# Stepwise mutation of a minibinder against a DUF433 domain-containing protein

The target is a DUF433 domain-containing protein from Cyanophyceae.

Target sequence: MAIAHPDITHNLDTKMSLTLVNEPIPLVTDANGVVRVSKTRVTLDTIVTAFLEGATAEEIVEQYPSLQLSDVYSIIGYYLRHKAEVDTYLLERQHRATEVRQEAERRFSPEGIRDRLLARRDRELGQNTI

Starting binder: MLEELLELGDSKTPKEQIKLFKKLLKKYNIPDDLGLPTGNYLIENAIYLMQAVYDEKGESGLSKIFNKIKKSENYDIFDIKKDLIEALK

In silico complex, binder last:
Amino acid sequence: MAIAHPDITHNLDTKMSLTLVNEPIPLVTDANGVVRVSKTRVTLDTIVTAFLEGATAEEIVEQYPSLQLSDVYSIIGYYLRHKAEVDTYLLERQHRATEVRQEAERRFSPEGIRDRLLARRDRELGQNTI
Amino acid sequence: MLEELLELGDSKTPKEQIKLFKKLLKKYNIPDDLGLPTGNYLIENAIYLMQAVYDEKGESGLSKIFNKIKKSENYDIFDIKKDLIEALK
């Protein structure tokens, strides 16, 4: 029978130890190349844009209730450490959005849309026939 | 829907645009946790395209897109823009 001799050192040192683990950044890229917060529909674009406009992480979670606060802080930290790479990603998405808009405008003029919508409203409020 | 689209089209600042866009989504029971844009460059495009779809296809055309958004897990601004453009043909 082995004699167990307890270690007389203070166990407080063991309780004060923190094991650091690597945690994945809560971002995923979907099949279309869009980066989103894991397990949500919220995009990286959304988080970064709100942050740059002065929103706190708490305010962002308030606007997008599917978000976890810890994830938002993690993503902001990731952005700050990888600003150039994320800015390049966001700029490319902005360029594609501009191209889509320009193509749509070539096919469907934005000129007069407001006036046509106003006319439709007046027709719907005042009449039910053409 | 038309009144809300007119309000969106008349909005002057990005902050106002985002607020009205989220108000529209809430009114039509679209989850506000969608990956919809809250930045200047994406939301202005979405507003224009929604107005263009309404102008060309009326409320039923835009409602089909809203219904698709409600049912999808991974629907974002590029999916919205793609569907809006397809609706315009």

All structures and outcomes here are computed predictions, not laboratory measurements.

## 1. Q51M

Binder Gln51, in helix 3, rests against target Leu117. Replacing it with methionine is predicted to be harmful. No reliable binding pose emerges, so contacts cannot explain why a hydrophobic side chain fares worse beside a leucine.

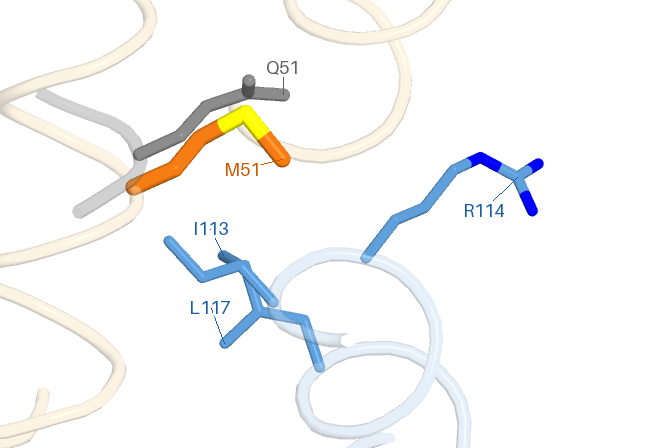
Q51M with target Ile113, Arg114 and Leu117; close-ups show old side chains in gray, new ones in orange and target residues in blue. Here and below, any dashes link polar atoms that lie close in one sampled model; some don't hold up in repeat predictions, and the text doesn't count them.

## 2. L36K

The backbone of binder loop residue Leu36 hydrogen-bonds to target Thr46. With lysine here, the modelled interface deteriorates sharply and the binder's placement is uncertain. Lysine retains the backbone groups, so its charge or the loss of leucine's packing may be responsible.

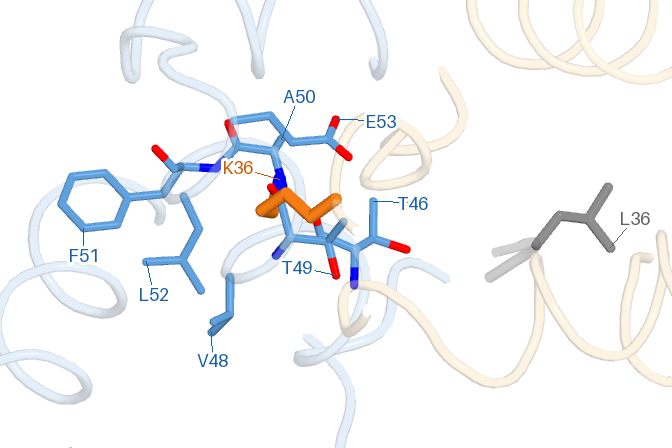
L36K overlaid on the template's pose, with target Thr46, Thr49 and Glu53.

## 3. S72L + K81V

Binder Ser72, in a loop, makes a backbone hydrogen bond to target Arg41, and Lys81, in helix 5, lies against target Val100. The pair is predicted to be helpful and enters the template, the best design so far. Leu72 only grazes Arg41, Val81 stays on Val100, and binder Leu42 gains packing on target Ala97, Val100 and Arg101. Valine plausibly suits this nonpolar patch better than lysine, though neither mutation is tested alone.

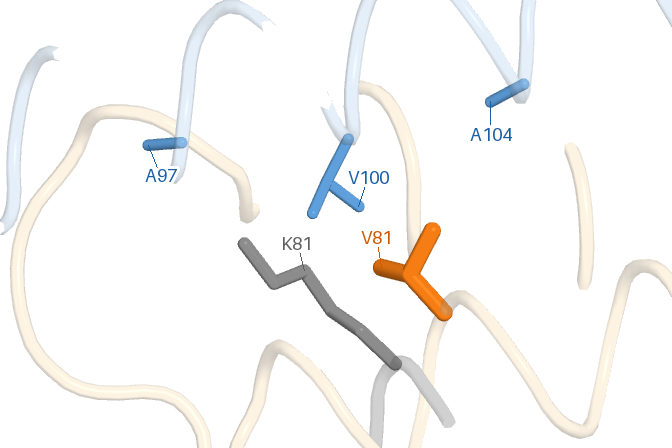
K81V with target Ala97, Val100 and Ala104.

## 4. K22W + T38N

In helix 2, binder Lys22 leans on target Tyr64, while loop residue Thr38 has no consistent partner. Together the mutations are predicted to be very harmful. Without a dependable pose, the cause remains open.

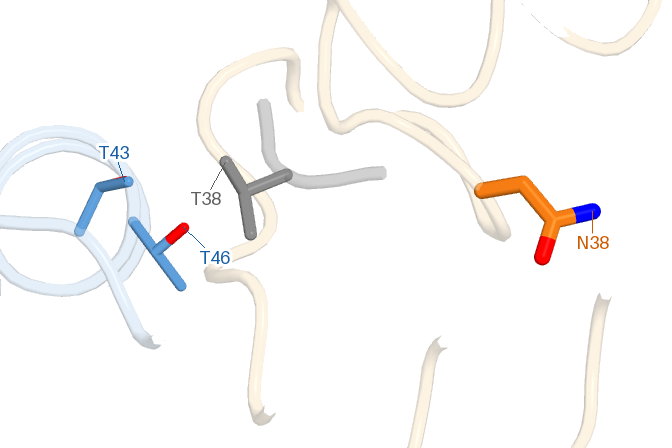
T38N overlaid on the template's pose, with target Thr43 and Thr46.

## 5. D33T + Q51K

Binder loop residue Asp33 touches target Tyr64, and binder Gln51 sits against target Ile113 and Leu117. The modelled interface deteriorates. Thr33 contacts target Arg41 instead, and Lys51 keeps Leu117 but comes close to target Arg114. Repulsion between positive charges may contribute, but uncharged methionine also fares worse at position 51, so glutamine may simply fit better.

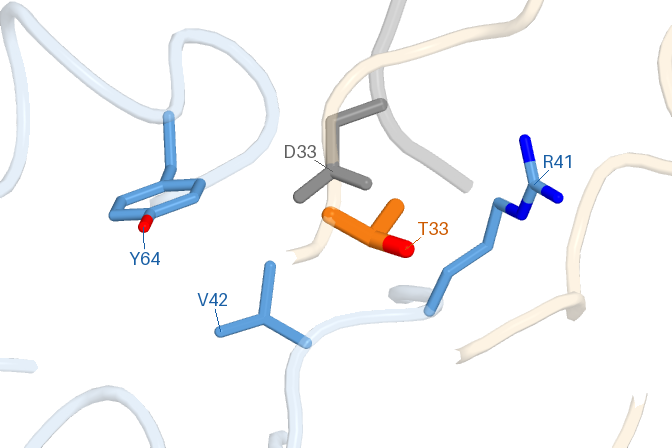
D33T with target Arg41, Val42 and Tyr64.

## 6. D10E + G35D + D55N

Binder Asp10, in helix 1, forms a salt bridge with target Arg114, and loop residue Gly35 brushes target Arg41 and Val42. Binder Asp55, in helix 3, pairs with target Arg116 and hydrogen-bonds through its backbone to target Arg120. The modelled interface improves, and all three mutations join the template.

Glu10 preserves its salt bridge, whereas Asn55 retains only the backbone bond. Asp35 packs against target Val42 and Thr43 and hydrogen-bonds to the Thr43 backbone and the Thr43 and Thr46 side chains. A carboxylate accepts hydrogen bonds that glycine cannot offer, a plausible source of the gain, although its share is not isolated.

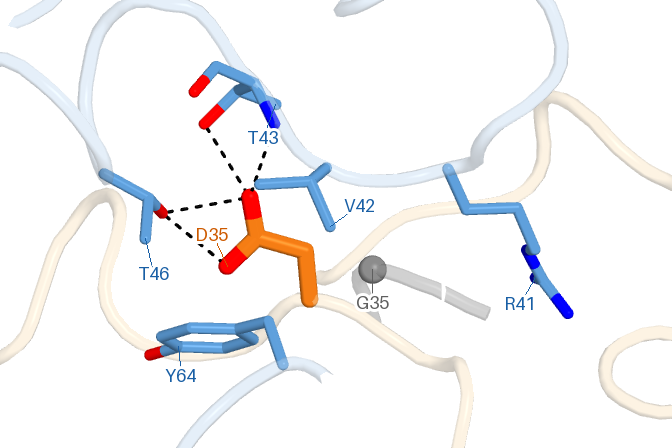
G35D with target Arg41, Val42, Thr43, Thr46 and Tyr64.

## 7. L42I

Binder Leu42, in a loop, nestles against target Ala97, Val100 and Arg101. Its isomer isoleucine is predicted to be strongly harmful. Ile42 holds no stable contact, and binder Phe78 loses target Arg96 and Ala97. Branching nearer the backbone probably keeps isoleucine from filling the same space.

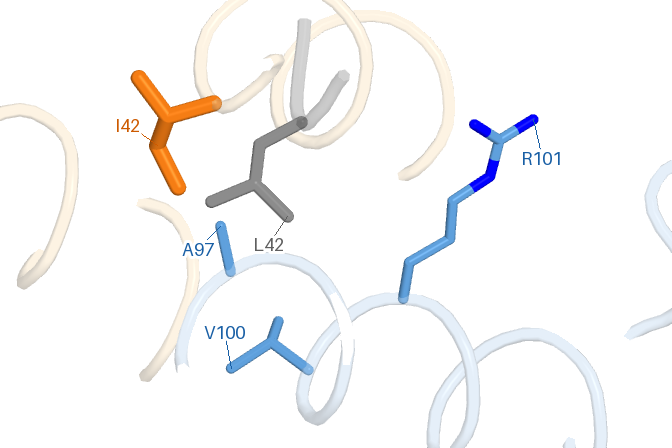
L42I with target Ala97, Val100 and Arg101.

## 8. Y75W

Binder loop residue Tyr75 hydrogen-bonds to target Arg41 through its backbone. With tryptophan, the modelled interface deteriorates greatly. The Trp75 backbone bonds to target Arg36 instead, and binder Ile69 and Leu72 lose the backbone bonds they make to Arg41 in the template. The larger ring may distort the loop that cradles this arginine.

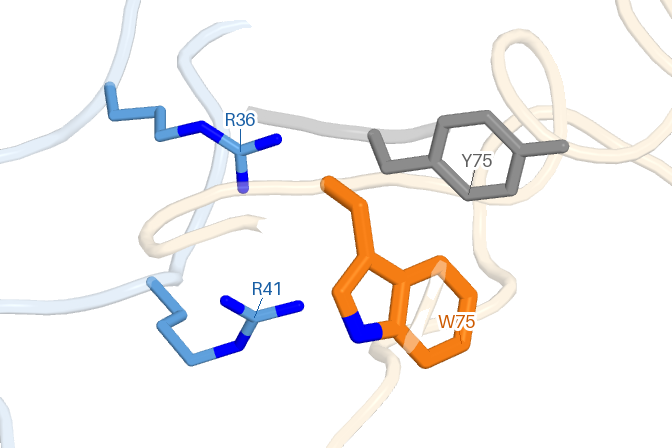
Y75W with target Arg36 and Arg41.

## 9. G58S + I85T

Binder Gly58, in a loop, skims target Arg120, while Ile85, in helix 5, packs against target Glu103, Ala104 and Arg107. This combination is predicted to be very harmful and yields no trustworthy pose. Threonine offers less nonpolar surface and serine restricts the backbone more than glycine, so either could be responsible.

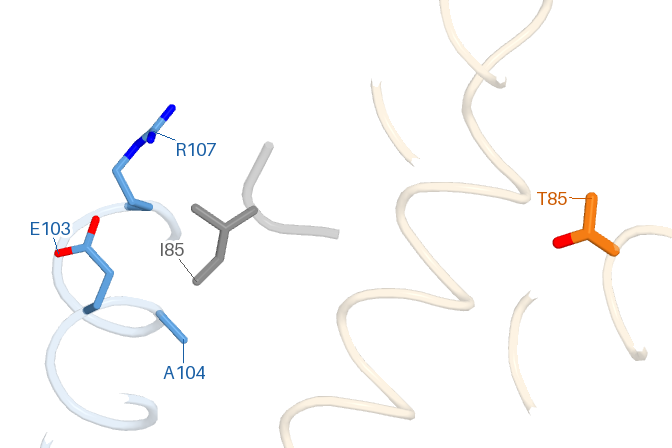
I85T overlaid on the template's pose, with target Glu103, Ala104 and Arg107.

## 10. N55K + E73L

The backbones of binder Asn55 and loop residue Glu73 hydrogen-bond to target Arg120 and Arg41, respectively. The modelled interface deteriorates severely, with no convincing placement of the binder. Adding a positive charge and removing a negative one near target arginines could be unfavorable, but this remains conjecture.

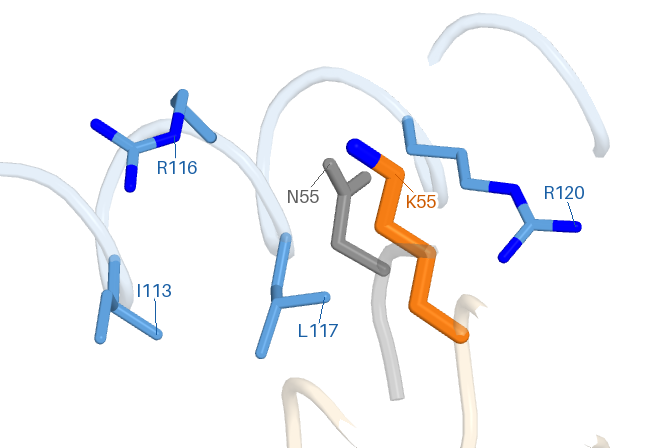
N55K with target Ile113, Arg116, Leu117 and Arg120.

## 11. T38K

Binder Thr38 now makes marginal contact with target Thr46. Lysine is predicted to be harmful. It reaches target Thr49, Glu53, Gln63 and Tyr64 only loosely, forming no salt bridge with Glu53, and binder Ala52 loses target Phe108. These small shifts offer no clear explanation.

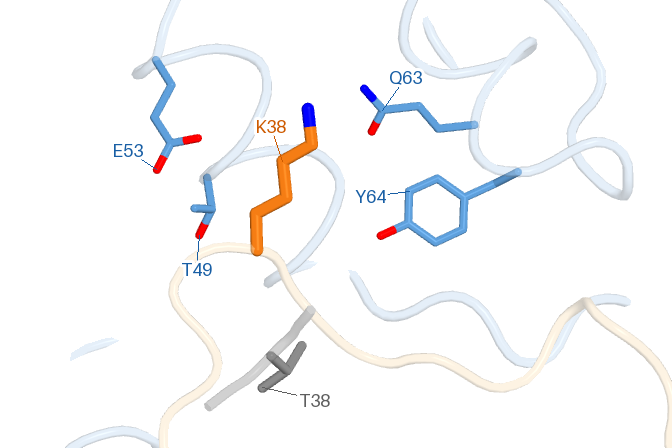
T38K with target Thr49, Glu53, Gln63 and Tyr64, the template overlaid on the variant's pose.

## 12. N45E

Binder Asn45, in helix 3, lies against target Arg101 and Ala104. With glutamate, the modelled interface improves substantially, and the mutation is carried into the template. Glu45 forms a salt bridge with Arg101, which apparently outweighs the like charge of nearby target Glu105. Hydrogen bonds also appear from binder Thr38 to target Glu53, from the binder Asn40 backbone to target Arg101, and from binder Tyr41 to target Gln94, suggesting a better-seated loop.

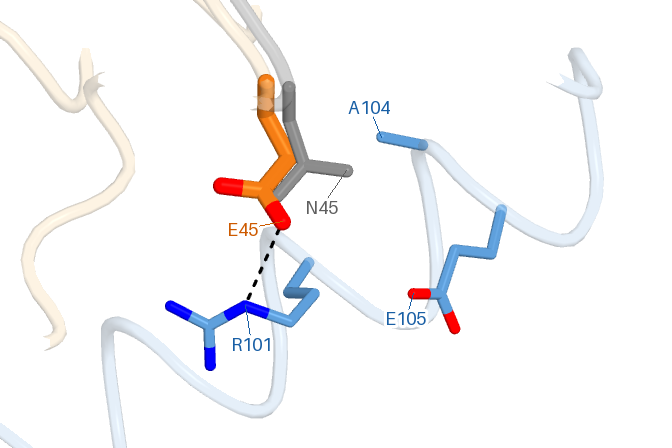
N45E with target Arg101, Ala104 and Glu105.

## 13. D35W

Binder Asp35 packs on target Val42 and hydrogen-bonds to target Thr43 and Thr46. Tryptophan is predicted to be highly harmful. Trp35 trades these contacts for packing on target Tyr64, which binder Lys22 and Leu36 no longer reach. Together with step 6, this suggests that the site rewards a compact hydrogen-bond acceptor.

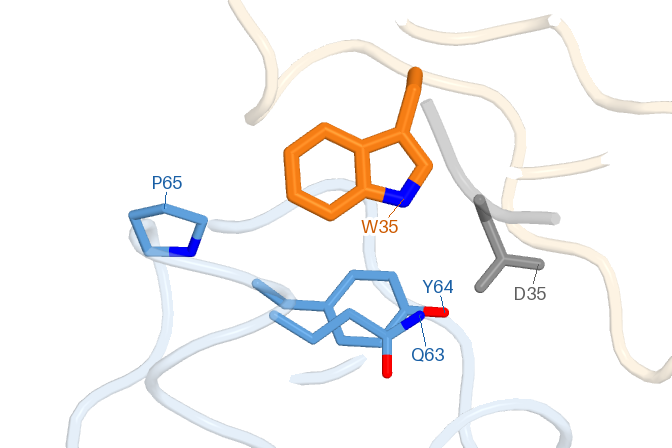
D35W with target Gln63, Tyr64 and Pro65, the template overlaid on the variant's pose.

## 14. Y48N

In helix 3, binder Tyr48 covers target Phe108 and Pro110. The modelled interface deteriorates markedly with asparagine. Asn48 touches only Pro110, and binder residues 35 to 37 also lose contacts. A small polar amide probably cannot replace an aromatic ring on this hydrophobic surface.

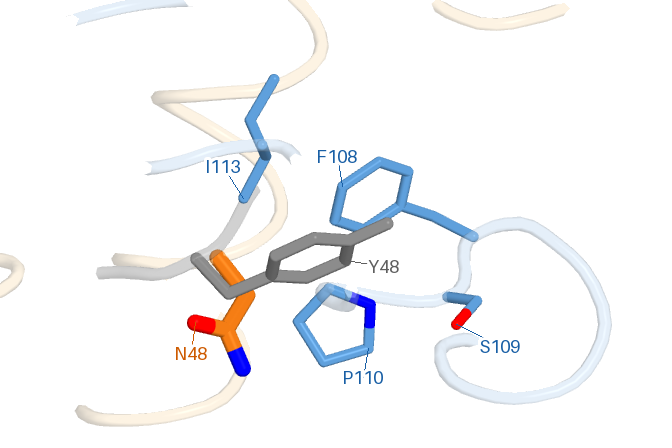
Y48N with target Phe108, Ser109, Pro110 and Ile113.

## 15. P37D + L49P

Binder loop residue Pro37 rests on target Asp45 and Thr46, and Leu49, in helix 3, on target Phe108. The two mutations are predicted to be very harmful. Asp37 hydrogen-bonds to target Thr43 and pairs with target Arg93 but sits near the negative Asp45, while Pro49 leaves Phe108 and just reaches target Ala104. Charge repulsion, lost packing and proline's tendency to break helices could each contribute.

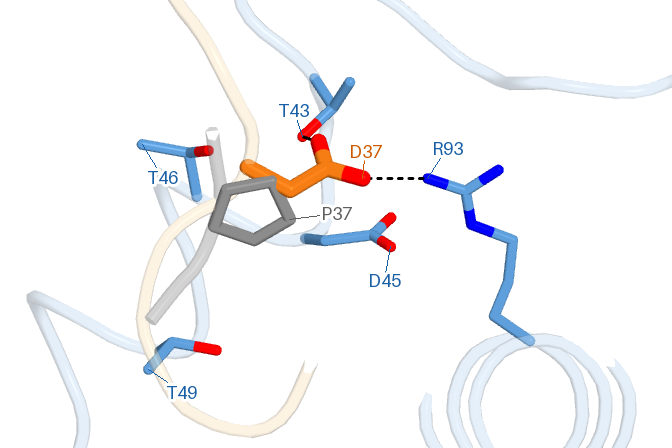
P37D with target Thr43, Asp45, Thr46, Thr49 and Arg93.

## 16. D32S + D33V + L88I

Binder loop residue Asp32 lightly touches target Gln63 and Pro65, and its neighbor Asp33 now forms a salt bridge with target Arg41. Binder Leu88, in helix 5, contacts target Phe108. The modelled interface deteriorates sharply. The pose shifts: Ile88 stays on Phe108, but Ser32 and Val33 have no lasting contacts, and binder Asp35 loses target Thr43. Removing the acidic groups may unseat the loop, though the three effects cannot be separated.

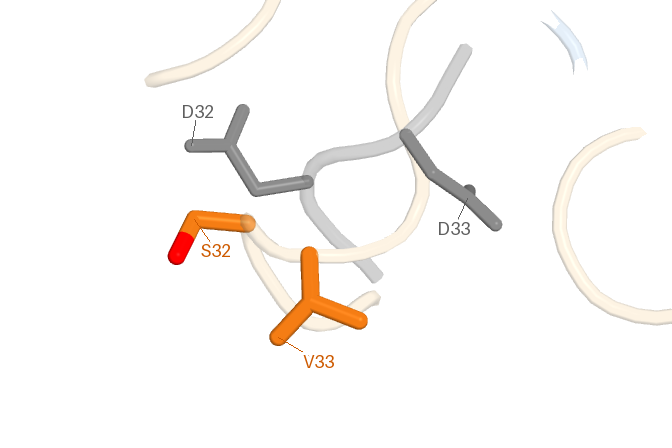
D33V and D32S, the template overlaid on the variant's pose, with no target residue close enough to draw.

## 17. L2Q + Y54K + F78V

Binder Leu2, in helix 1, contacts target Leu117 and Arg121, and Tyr54, in helix 3, contacts target Arg120. Binder Phe78, in helix 5, lies across target Arg93, Arg96 and Ala97. The set is predicted to be strongly harmful, and no pose can be assigned reliably. Each mutation reduces nonpolar surface and Lys54 adds a positive charge near arginines, so several causes are possible.

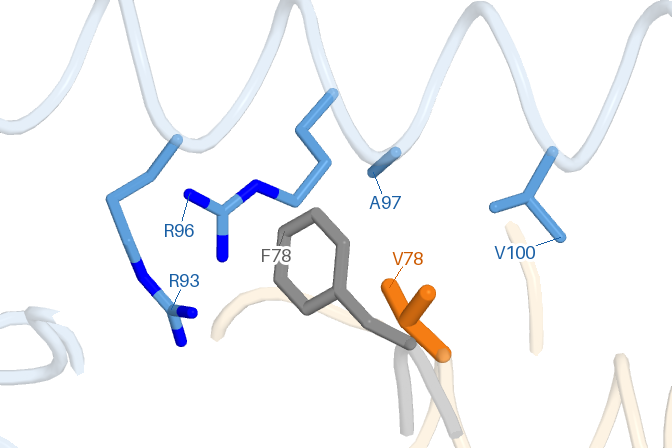
F78V with target Arg93, Arg96, Ala97 and Val100.

## What the predictions favor

The best design is the template from step 12, carrying D10E + G35D + N45E + D55N + S72L + K81V. Its modelled interface is confident and much improved over the start.

Final binder: MLEELLELGESKTPKEQIKLFKKLLKKYNIPDDLDLPTGNYLIEEAIYLMQAVYNEKGESGLSKIFNKIKKLENYDIFDIVKDLIEALK

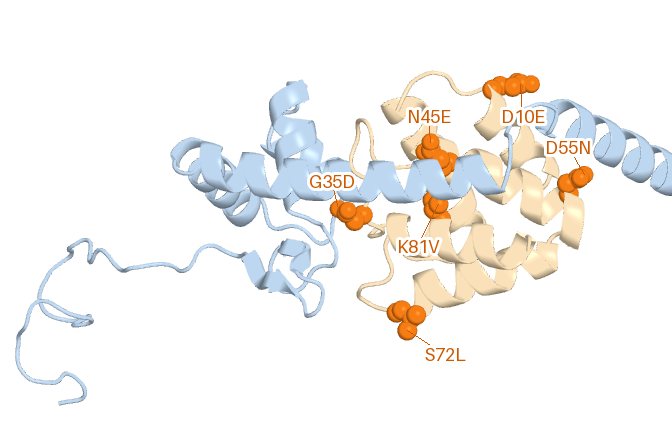
The final complex, with the target in pale blue, the binder in pale orange and side chains that differ from the start as orange spheres.

The predictions favor an acidic residue at binder position 45, facing target Arg101, and a compact hydrogen-bond acceptor at 35, facing target Thr43 and Thr46. Binder Glu3, Glu10, Asp33 and Asp76 complement target Arg121, Arg114, Arg41 and Arg36, respectively, though none is tested alone.

Shape matters for the nonpolar contacts. The models prefer binder Leu42 against target Ala97 and Val100, and an aromatic ring at binder position 48 against target Phe108 and Pro110. Binder Leu2, Leu6, Leu49, Phe78, Val81, Ile85 and Leu88 extend this packing, with less direct evidence for each. Binder Gln51 is best retained beside target Leu117, as is Tyr75 in the stretch whose backbone holds target Arg41.

The predictions disfavor tryptophan at binder positions 35 and 75, isoleucine at 42, asparagine at 48 and lysine at 36 or 38. Combined mutations also counsel caution with proline in helix 3 and with added positive charge near the target's arginines.